The starting design is an 85-residue minibinder that lays two helices against a minor capsid protein from Clostridium innocuum.

Target sequence: MMSPRFLRPHQIAIRYRLGEDDSGKLKEASAIIKYVKVDETYGIKLSKRGITSDDKALITIDCNDFIADKKLVEKVSNAETEFSIHVDDTIVYNDKEYLITSVSNINPLRDKPEFIEIICQ

Starting binder: SDDEERDRSFEKVIRRFITESYEGIDYIRRRIKNGADEEETRKLLRELISWAEKTRRFLLKHARVLTAETLRTMRDIMDRLYALQ

Backbone model:
Amino acid sequence: MMSPRFLRPHQIAIRYRLGEDDSGKLKEASAIIKYVKVDETYGIKLSKRGITSDDKALITIDCNDFIADKKLVEKVSNAETEFSIHVDDTIVYNDKEYLITSVSNINPLRDKPEFIEIICQ
Amino acid sequence: SDDEERDRSFEKVIRRFITESYEGIDYIRRRIKNGADEEETRKLLRELISWAEKTRRFLLKHARVLTAETLRTMRDIMDRLYALQ
Repeated sequence: MMSPRFLRPHQIAIRYRLGEDDSGKLKEASAIIKYVKVDETYGIKLSKRGITSDDKALITIDCNDFIADKKLVEKVSNAETEFSIHVDDTIVYNDKEYLITSVSNINPLRDKPEFIEIICQ
Repeated sequence: SDDEERDRSFEKVIRRFITESYEGIDYIRRRIKNGADEEETRKLLRELISWAEKTRRFLLKHARVLTAETLRTMRDIMDRLYALQ
């Protein structure tokens, strides 16, 4: 499922959580992801369908065709080389910050290809 | 259940296919209207058609449920894409 890149032309940053240090302070790191699709009209589309929601944007990542400065993993072992995407992480796009409220991995045949859908507010 | 999870996953693929196909059609139409480079525009259209054909074949082969409405929409998409050639 690899739509052409001209349909996925956006760049985002993700500020992802690594947990807490020994003093209880949150640890975070950042990664840049290119060739994703950002739809900032998502909340408006929900409202037109009569759905009340604080969600504002839908981000779609084709797992088989994106460029990032770190490797996408389920759980980060090394924040210098790896990133992850989870609820409560922050998306940065066009100087706006969005809080991730949902992450869905789409794999209809459980082999390939795979999408990630991110809903954020 | 596994069947319900699979059906939801295919519904997401269908929704993305429909949304991005119409966005792609609109994008190509805007390039044509605005007098963008014809050679590059036809390259983009070929890429869009190739992806749409591949995804349509995947859905027809593997989706457990395709409603009559979805099948009509997929046909409309392909008709519009081929008309742009």

All structures and outcomes here are computed; none is an experimental measurement.

Binder helix 1 crosses target strand residues Lys37, Thr60, Ile106, Phe115 and Glu117 and meets a loop at Pro108. Helix 2 covers the target's N-terminus, from Met1 to Phe6, and reaches its Leu109. Each step mutates the parent, meaning the best design so far.

## Step 1: V13R/T55I

V13R/T55I is predicted to bind about as well as the parent, which is kept. On helix 1, Arg13 trades valine's contact with target Met1 for Phe115 and a salt bridge to Glu114. Ile55, like threonine, touches target Met1, while binder Trp51 loses target Met2. Gains and losses may cancel.

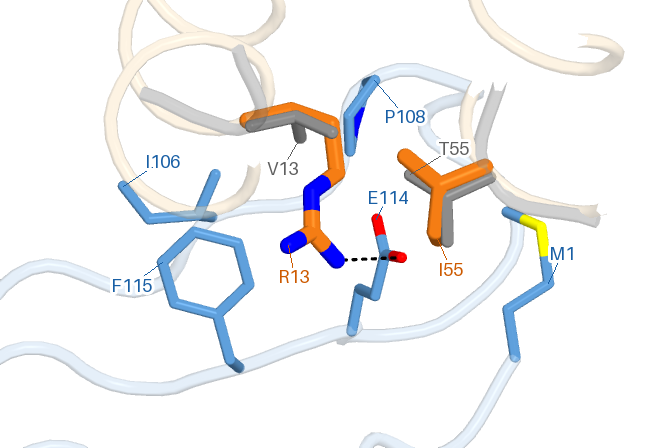
V13R/T55I near target Met1, Pro108, Glu114 and Phe115, with old side chains gray, new ones orange and target residues blue. Throughout, dashed lines are the polar contacts of just the one model drawn; the text counts only contacts that most of the models share.

## Step 2: R16Q/H62L

R16Q/H62L leaves predicted binding much the same and is set aside. Gln16 keeps target Phe115 but loses Thr60, and Leu62 only grazes target Leu109, where histidine was packed. Binder Glu20 also loses its hydrogen bond to target Ser3, so these contacts seem dispensable.

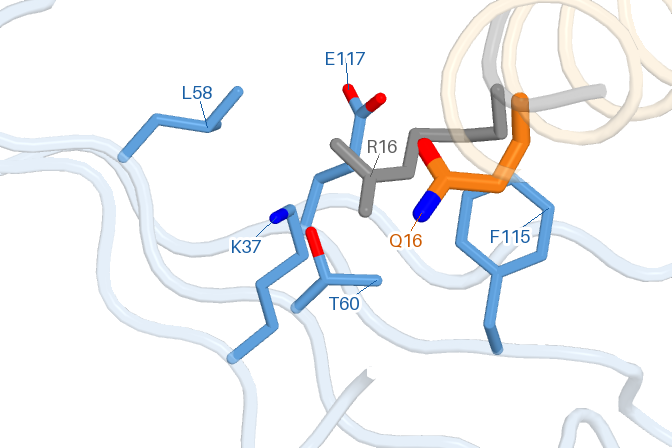
R16Q beside target Thr60 and Phe115.

## Step 3: D2E/W51Y

D2E/W51Y is predicted to bind better and becomes the parent. Binder position 2 has no lasting target contact before or after. On helix 2, Tyr51 covers target Met2, Ser3 and Pro4, as tryptophan did. Aromatic rings generally stack well on proline, but these unchanged contacts neither explain the gain nor assign it to one mutation.

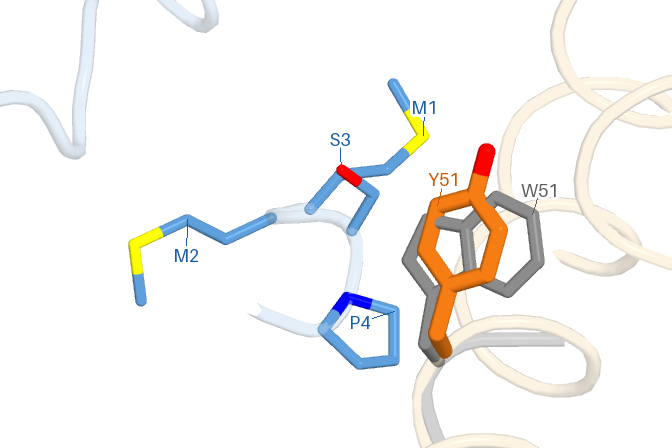
W51Y against target Met2, Ser3 and Pro4.

## Step 4: E20R/Y51W

With E20R/Y51W, predicted binding hardly moves, and the parent stays. Binder Glu20 only brushed the target, whereas Arg20 lies against target Lys37 and hydrogen-bonds to Thr60, which binder Arg16 releases. Trp51 keeps tyrosine's partners. Because this reversal comes with a second mutation, it does not isolate the ring's effect.

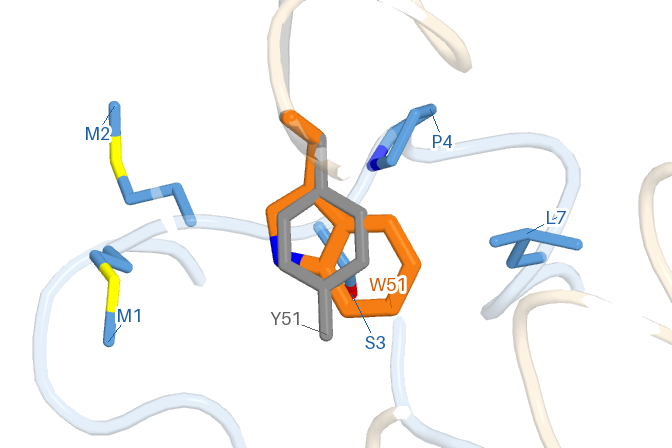
Y51W beside target Met2, Ser3 and Pro4.

## Step 5: R6Q/K12H

R6Q/K12H is predicted to bind like the parent and is not kept. Gln6 hydrogen-bonds to the backbone of target Pro108, which arginine scarcely reached. His12 stays on target Ile106 but replaces lysine's salt bridge to Glu117 with a hydrogen bond. A full positive charge may therefore be optional here.

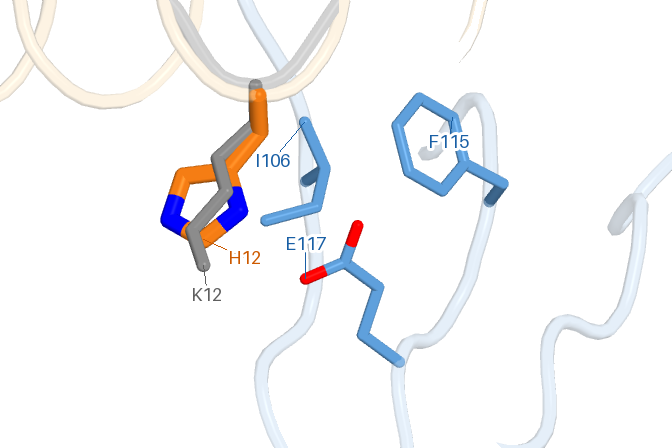
K12H with target Ile106, Phe115 and Glu117.

## Step 6: R16L/L44V

The R16L/L44V variant is predicted to bind worse and is dropped. Leu16 retains target Thr60 and Phe115 but cannot form the salt bridge to Asp62 or the hydrogen bond to Ser3 that arginine makes in this parent. It also removes a like-charge approach to target Arg8. Val44, though shorter than leucine, still meets target Phe6. The contacts do not settle which mutation is costly.

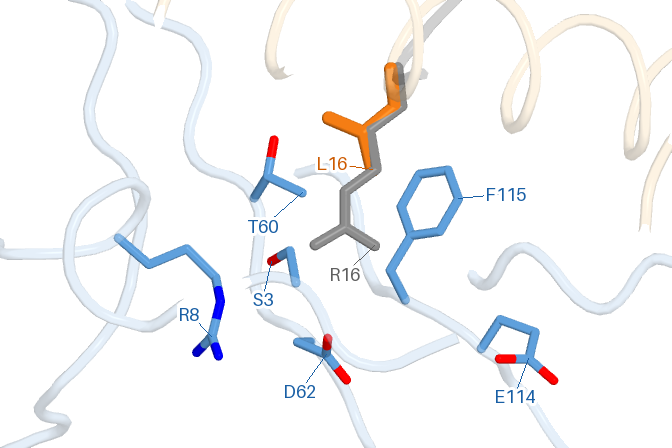
R16L among target Ser3, Arg8, Thr60, Asp62 and Phe115.

## Step 7: L48F/Y51E

Worse binding is predicted for L48F/Y51E, so the parent stands. On helix 2, Phe48 adds target Pro4 to leucine's contact with Phe6. Glu51 keeps only target Met2, losing Ser3 and Pro4. A carboxylate is plausibly a poor substitute for a ring over this uncharged stretch, although neither mutation is tested alone.

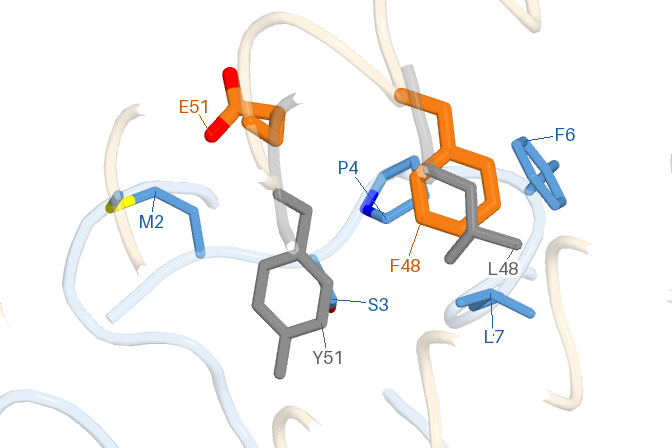
L48F/Y51E beside target Met2, Ser3, Pro4 and Phe6.

## Step 8: E23Y/K54V

E23Y/K54V makes little difference to predicted binding and is left behind. Tyr23 exchanges glutamate's salt bridge with target Lys37 for nonpolar contact with Leu7, perhaps an even trade. Val54 just brushes target Met1, whereas lysine had no stable partner.

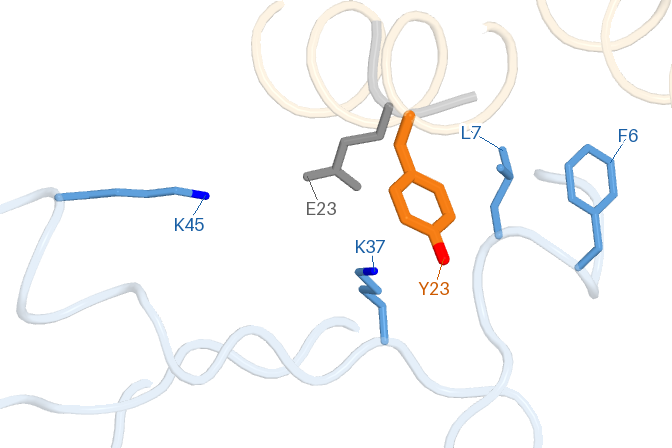
E23Y near target Leu7 and Lys37.

## Step 9: F10K/L48R

F10K/L48R is predicted to bind far worse and is discarded. The variant cannot be placed reliably on the target, so its contacts are unknown. In the parent, Phe10 rests on target Pro108 and Leu48 on target Phe6. Putting charges into both nonpolar patches probably disrupts the interface or the binder's own packing, but the blame cannot be divided.

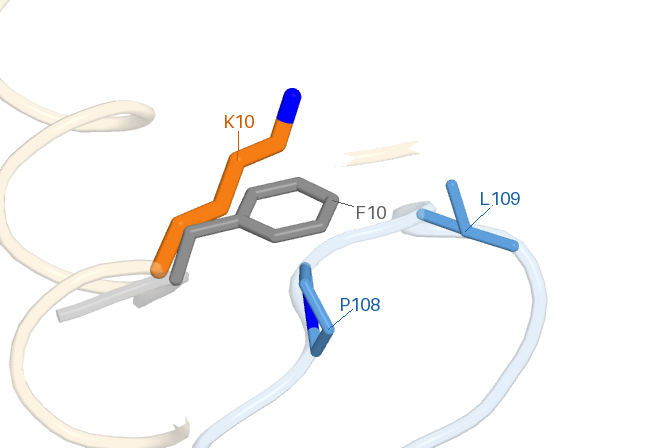
F10K near target Pro108 and Leu109, with the variant overlaid on the parent's pose.

## Step 10: E20Y/L48F

Predicted binding stays level with E20Y/L48F, and the parent remains. Tyr20 spreads over target Ser3, Leu7, Arg8 and Lys37, a patch glutamate only skimmed. Phe48 keeps target Phe6 and adds Leu7, while binder Arg16 loses target Thr60. Broader contact evidently need not bring an advantage.

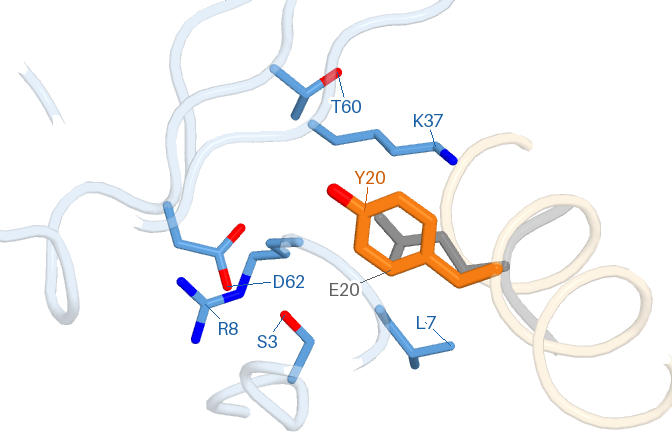
E20Y among target Ser3, Leu7, Arg8 and Lys37.

## Step 11: K12R/F58Y

K12R/F58Y is predicted to bind about equally well and is not adopted. Arg12 preserves lysine's contact with target Ile106 and salt bridge to Glu117, adding a hydrogen bond to Ser104. On helix 2, Tyr58 holds target Met1 and Leu109 but loses Pro108. Both mutations largely conserve side-chain chemistry, which may explain the tie.

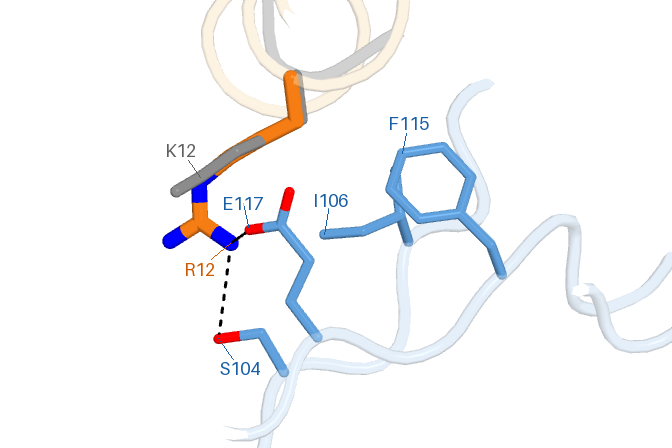
K12R with target Ser104, Ile106 and Glu117.

## Step 12: R6Q/L48Q

For R6Q/L48Q, the prediction is essentially unchanged, and the parent is retained. Gln6 again hydrogen-bonds to the backbone of target Pro108. Gln48 replaces leucine's packing against target Phe6 with faint contacts to Pro4, Phe6 and Leu7. Binder position 48 thus appears to tolerate a neutral polar residue, at least alongside Gln6.

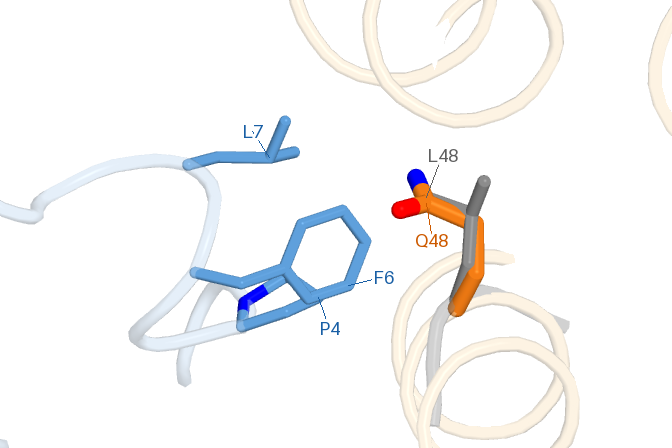
L48Q near target Pro4, Phe6 and Leu7.

## Step 13: E20D/F58M

E20D/F58M roughly matches the parent in predicted binding and does not replace it. Asp20 turns a glancing contact with target Lys37 into a salt bridge. Met58 keeps target Leu109 but loses the ring's contacts with Met1 and Pro108. The charge pair may offset the reduced packing.

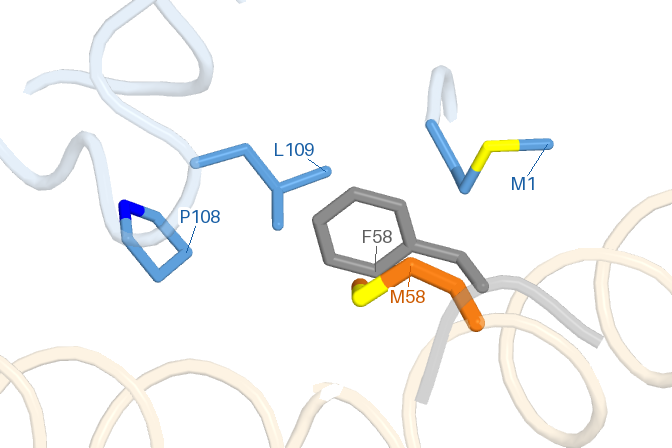
F58M beside target Met1, Pro108 and Leu109.

## Step 14: R16F/E23A

No clear change in binding is predicted for R16F/E23A, which is set aside. Phe16 covers target Thr60 and Phe115 without arginine's polar bonds, so losing those bonds is unlikely to explain step 6 fully. Ala23 gives up the salt bridge to target Lys37, but binder Glu20 forms one instead, possibly compensating.

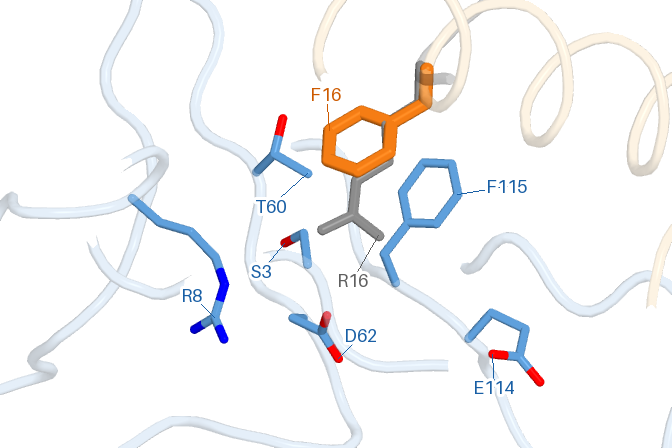
R16F near target Thr60, Asp62 and Phe115.

## Step 15: F10V/F58I

F10V/F58I is predicted to bind worse, leaving the parent in place. Val10 still touches target Pro108, but Ile58 loses target Met1 and Pro108, keeping only Leu109. Binder His62 shifts from target Leu109 to a hydrogen bond with Asp111. Met58 lost the same contacts without a net penalty, so the smaller residue at position 10 or isoleucine's branched shape may matter.

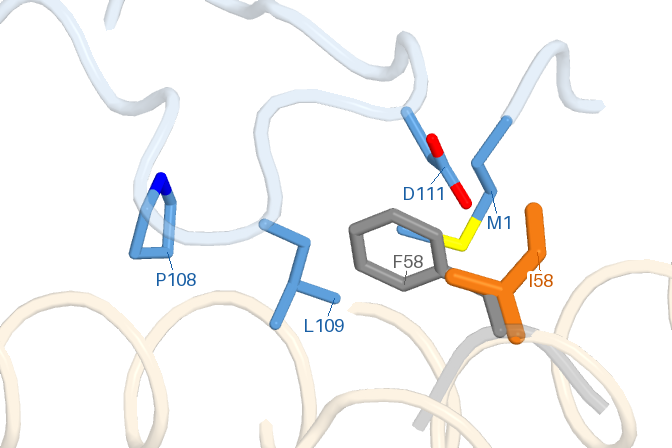
F58I with target Met1, Pro108, Leu109 and Asp111.

## Step 16: R15N/T55I

R15N/T55I is predicted to bind much as the parent does and is not carried forward. Neither residue at binder position 15 engages the target steadily. Ile55 meets target Met1 just as threonine does, which suggests that its extra hydrophobicity adds little.

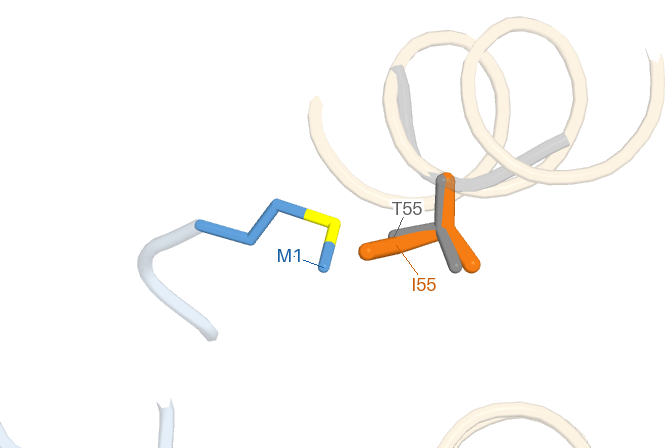
T55I against target Met1.

## Step 17: S9N/L44N

The S9N/L44N variant is predicted to bind better and takes over as parent. Where Ser9 touched only target Pro108, Asn9 also reaches target Ile106 and Asn107, hydrogen-bonding to the latter's backbone. Asn44 keeps leucine's contact with target Phe6. Elsewhere, binder Phe10 gains target Leu109, and binder Glu20 gains target Leu7 and a salt bridge to Lys37. The longer amide at position 9 may anchor the loop, though its effect is not isolated.

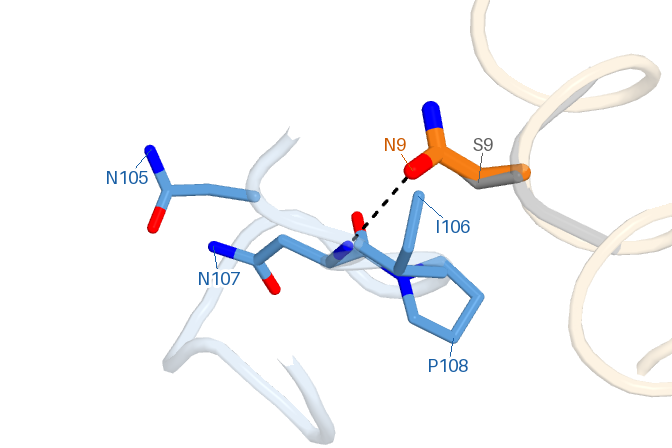
S9N beside target Ile106, Asn107 and Pro108.

## Step 18: E23D/H62D

E23D/H62D is predicted to bind about as well as the new parent, which stays. The shorter Asp23 still pairs with target Lys37, and binder Asp62 touches target Leu109 as histidine did. Binder Phe10 loses target Leu109, apparently at little cost.

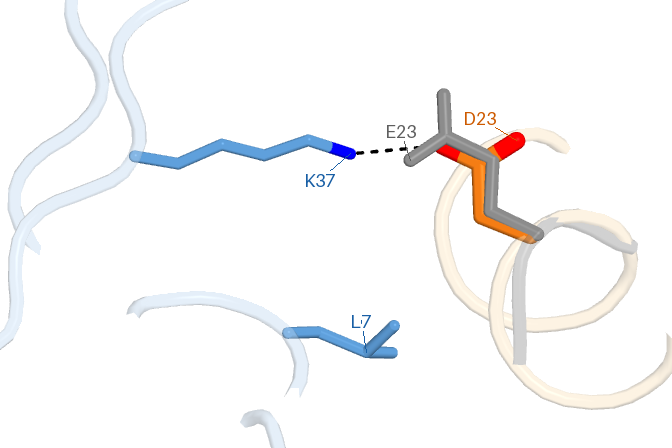
E23D near target Leu7 and Lys37.

## What the target wants

The best design carries D2E/S9N/L44N/W51Y and is predicted to bind far better than the start, with a confidently modelled interface.

Final binder: SEDEERDRNFEKVIRRFITESYEGIDYIRRRIKNGADEEETRKNLRELISYAEKTRRFLLKHARVLTAETLRTMRDIMDRLYALQ

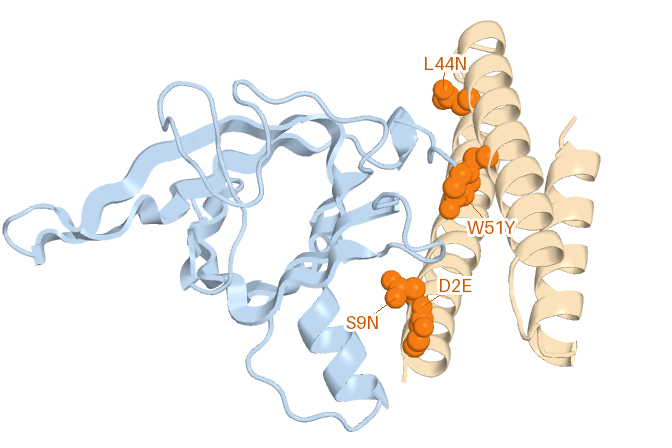
The final complex, with the target pale blue, the binder pale orange and the D2E/S9N/L44N/W51Y side chains as orange spheres.

At the target's Pro108 loop, the predictions favor large nonpolar side chains at binder positions 10 and 58, with Asn9 bonding to the neighboring backbone. Over target Met2 to Pro4, they favor an aromatic residue at binder position 51. Binder Tyr27, Asn44 and Leu48 surround target Phe6, where neutral amides are tolerated at 44 and 48.

Along the strands, binder Lys12 pairs with target Glu117, binder Arg16 with target Asp62, and binder Glu20 and Glu23 with target Lys37, though each of these positions accepts some substitutes. Binder Glu2 also pairs with target Arg110 in the final model, a contact not seen when it was introduced.

The predictions disfavor positive charges at binder positions 10 and 48 together, β-branched replacements for both Phe10 and Phe58, Glu51 alongside Phe48, and Leu16 alongside Val44. Since mutations always come in pairs here, preferences at single positions remain inferences.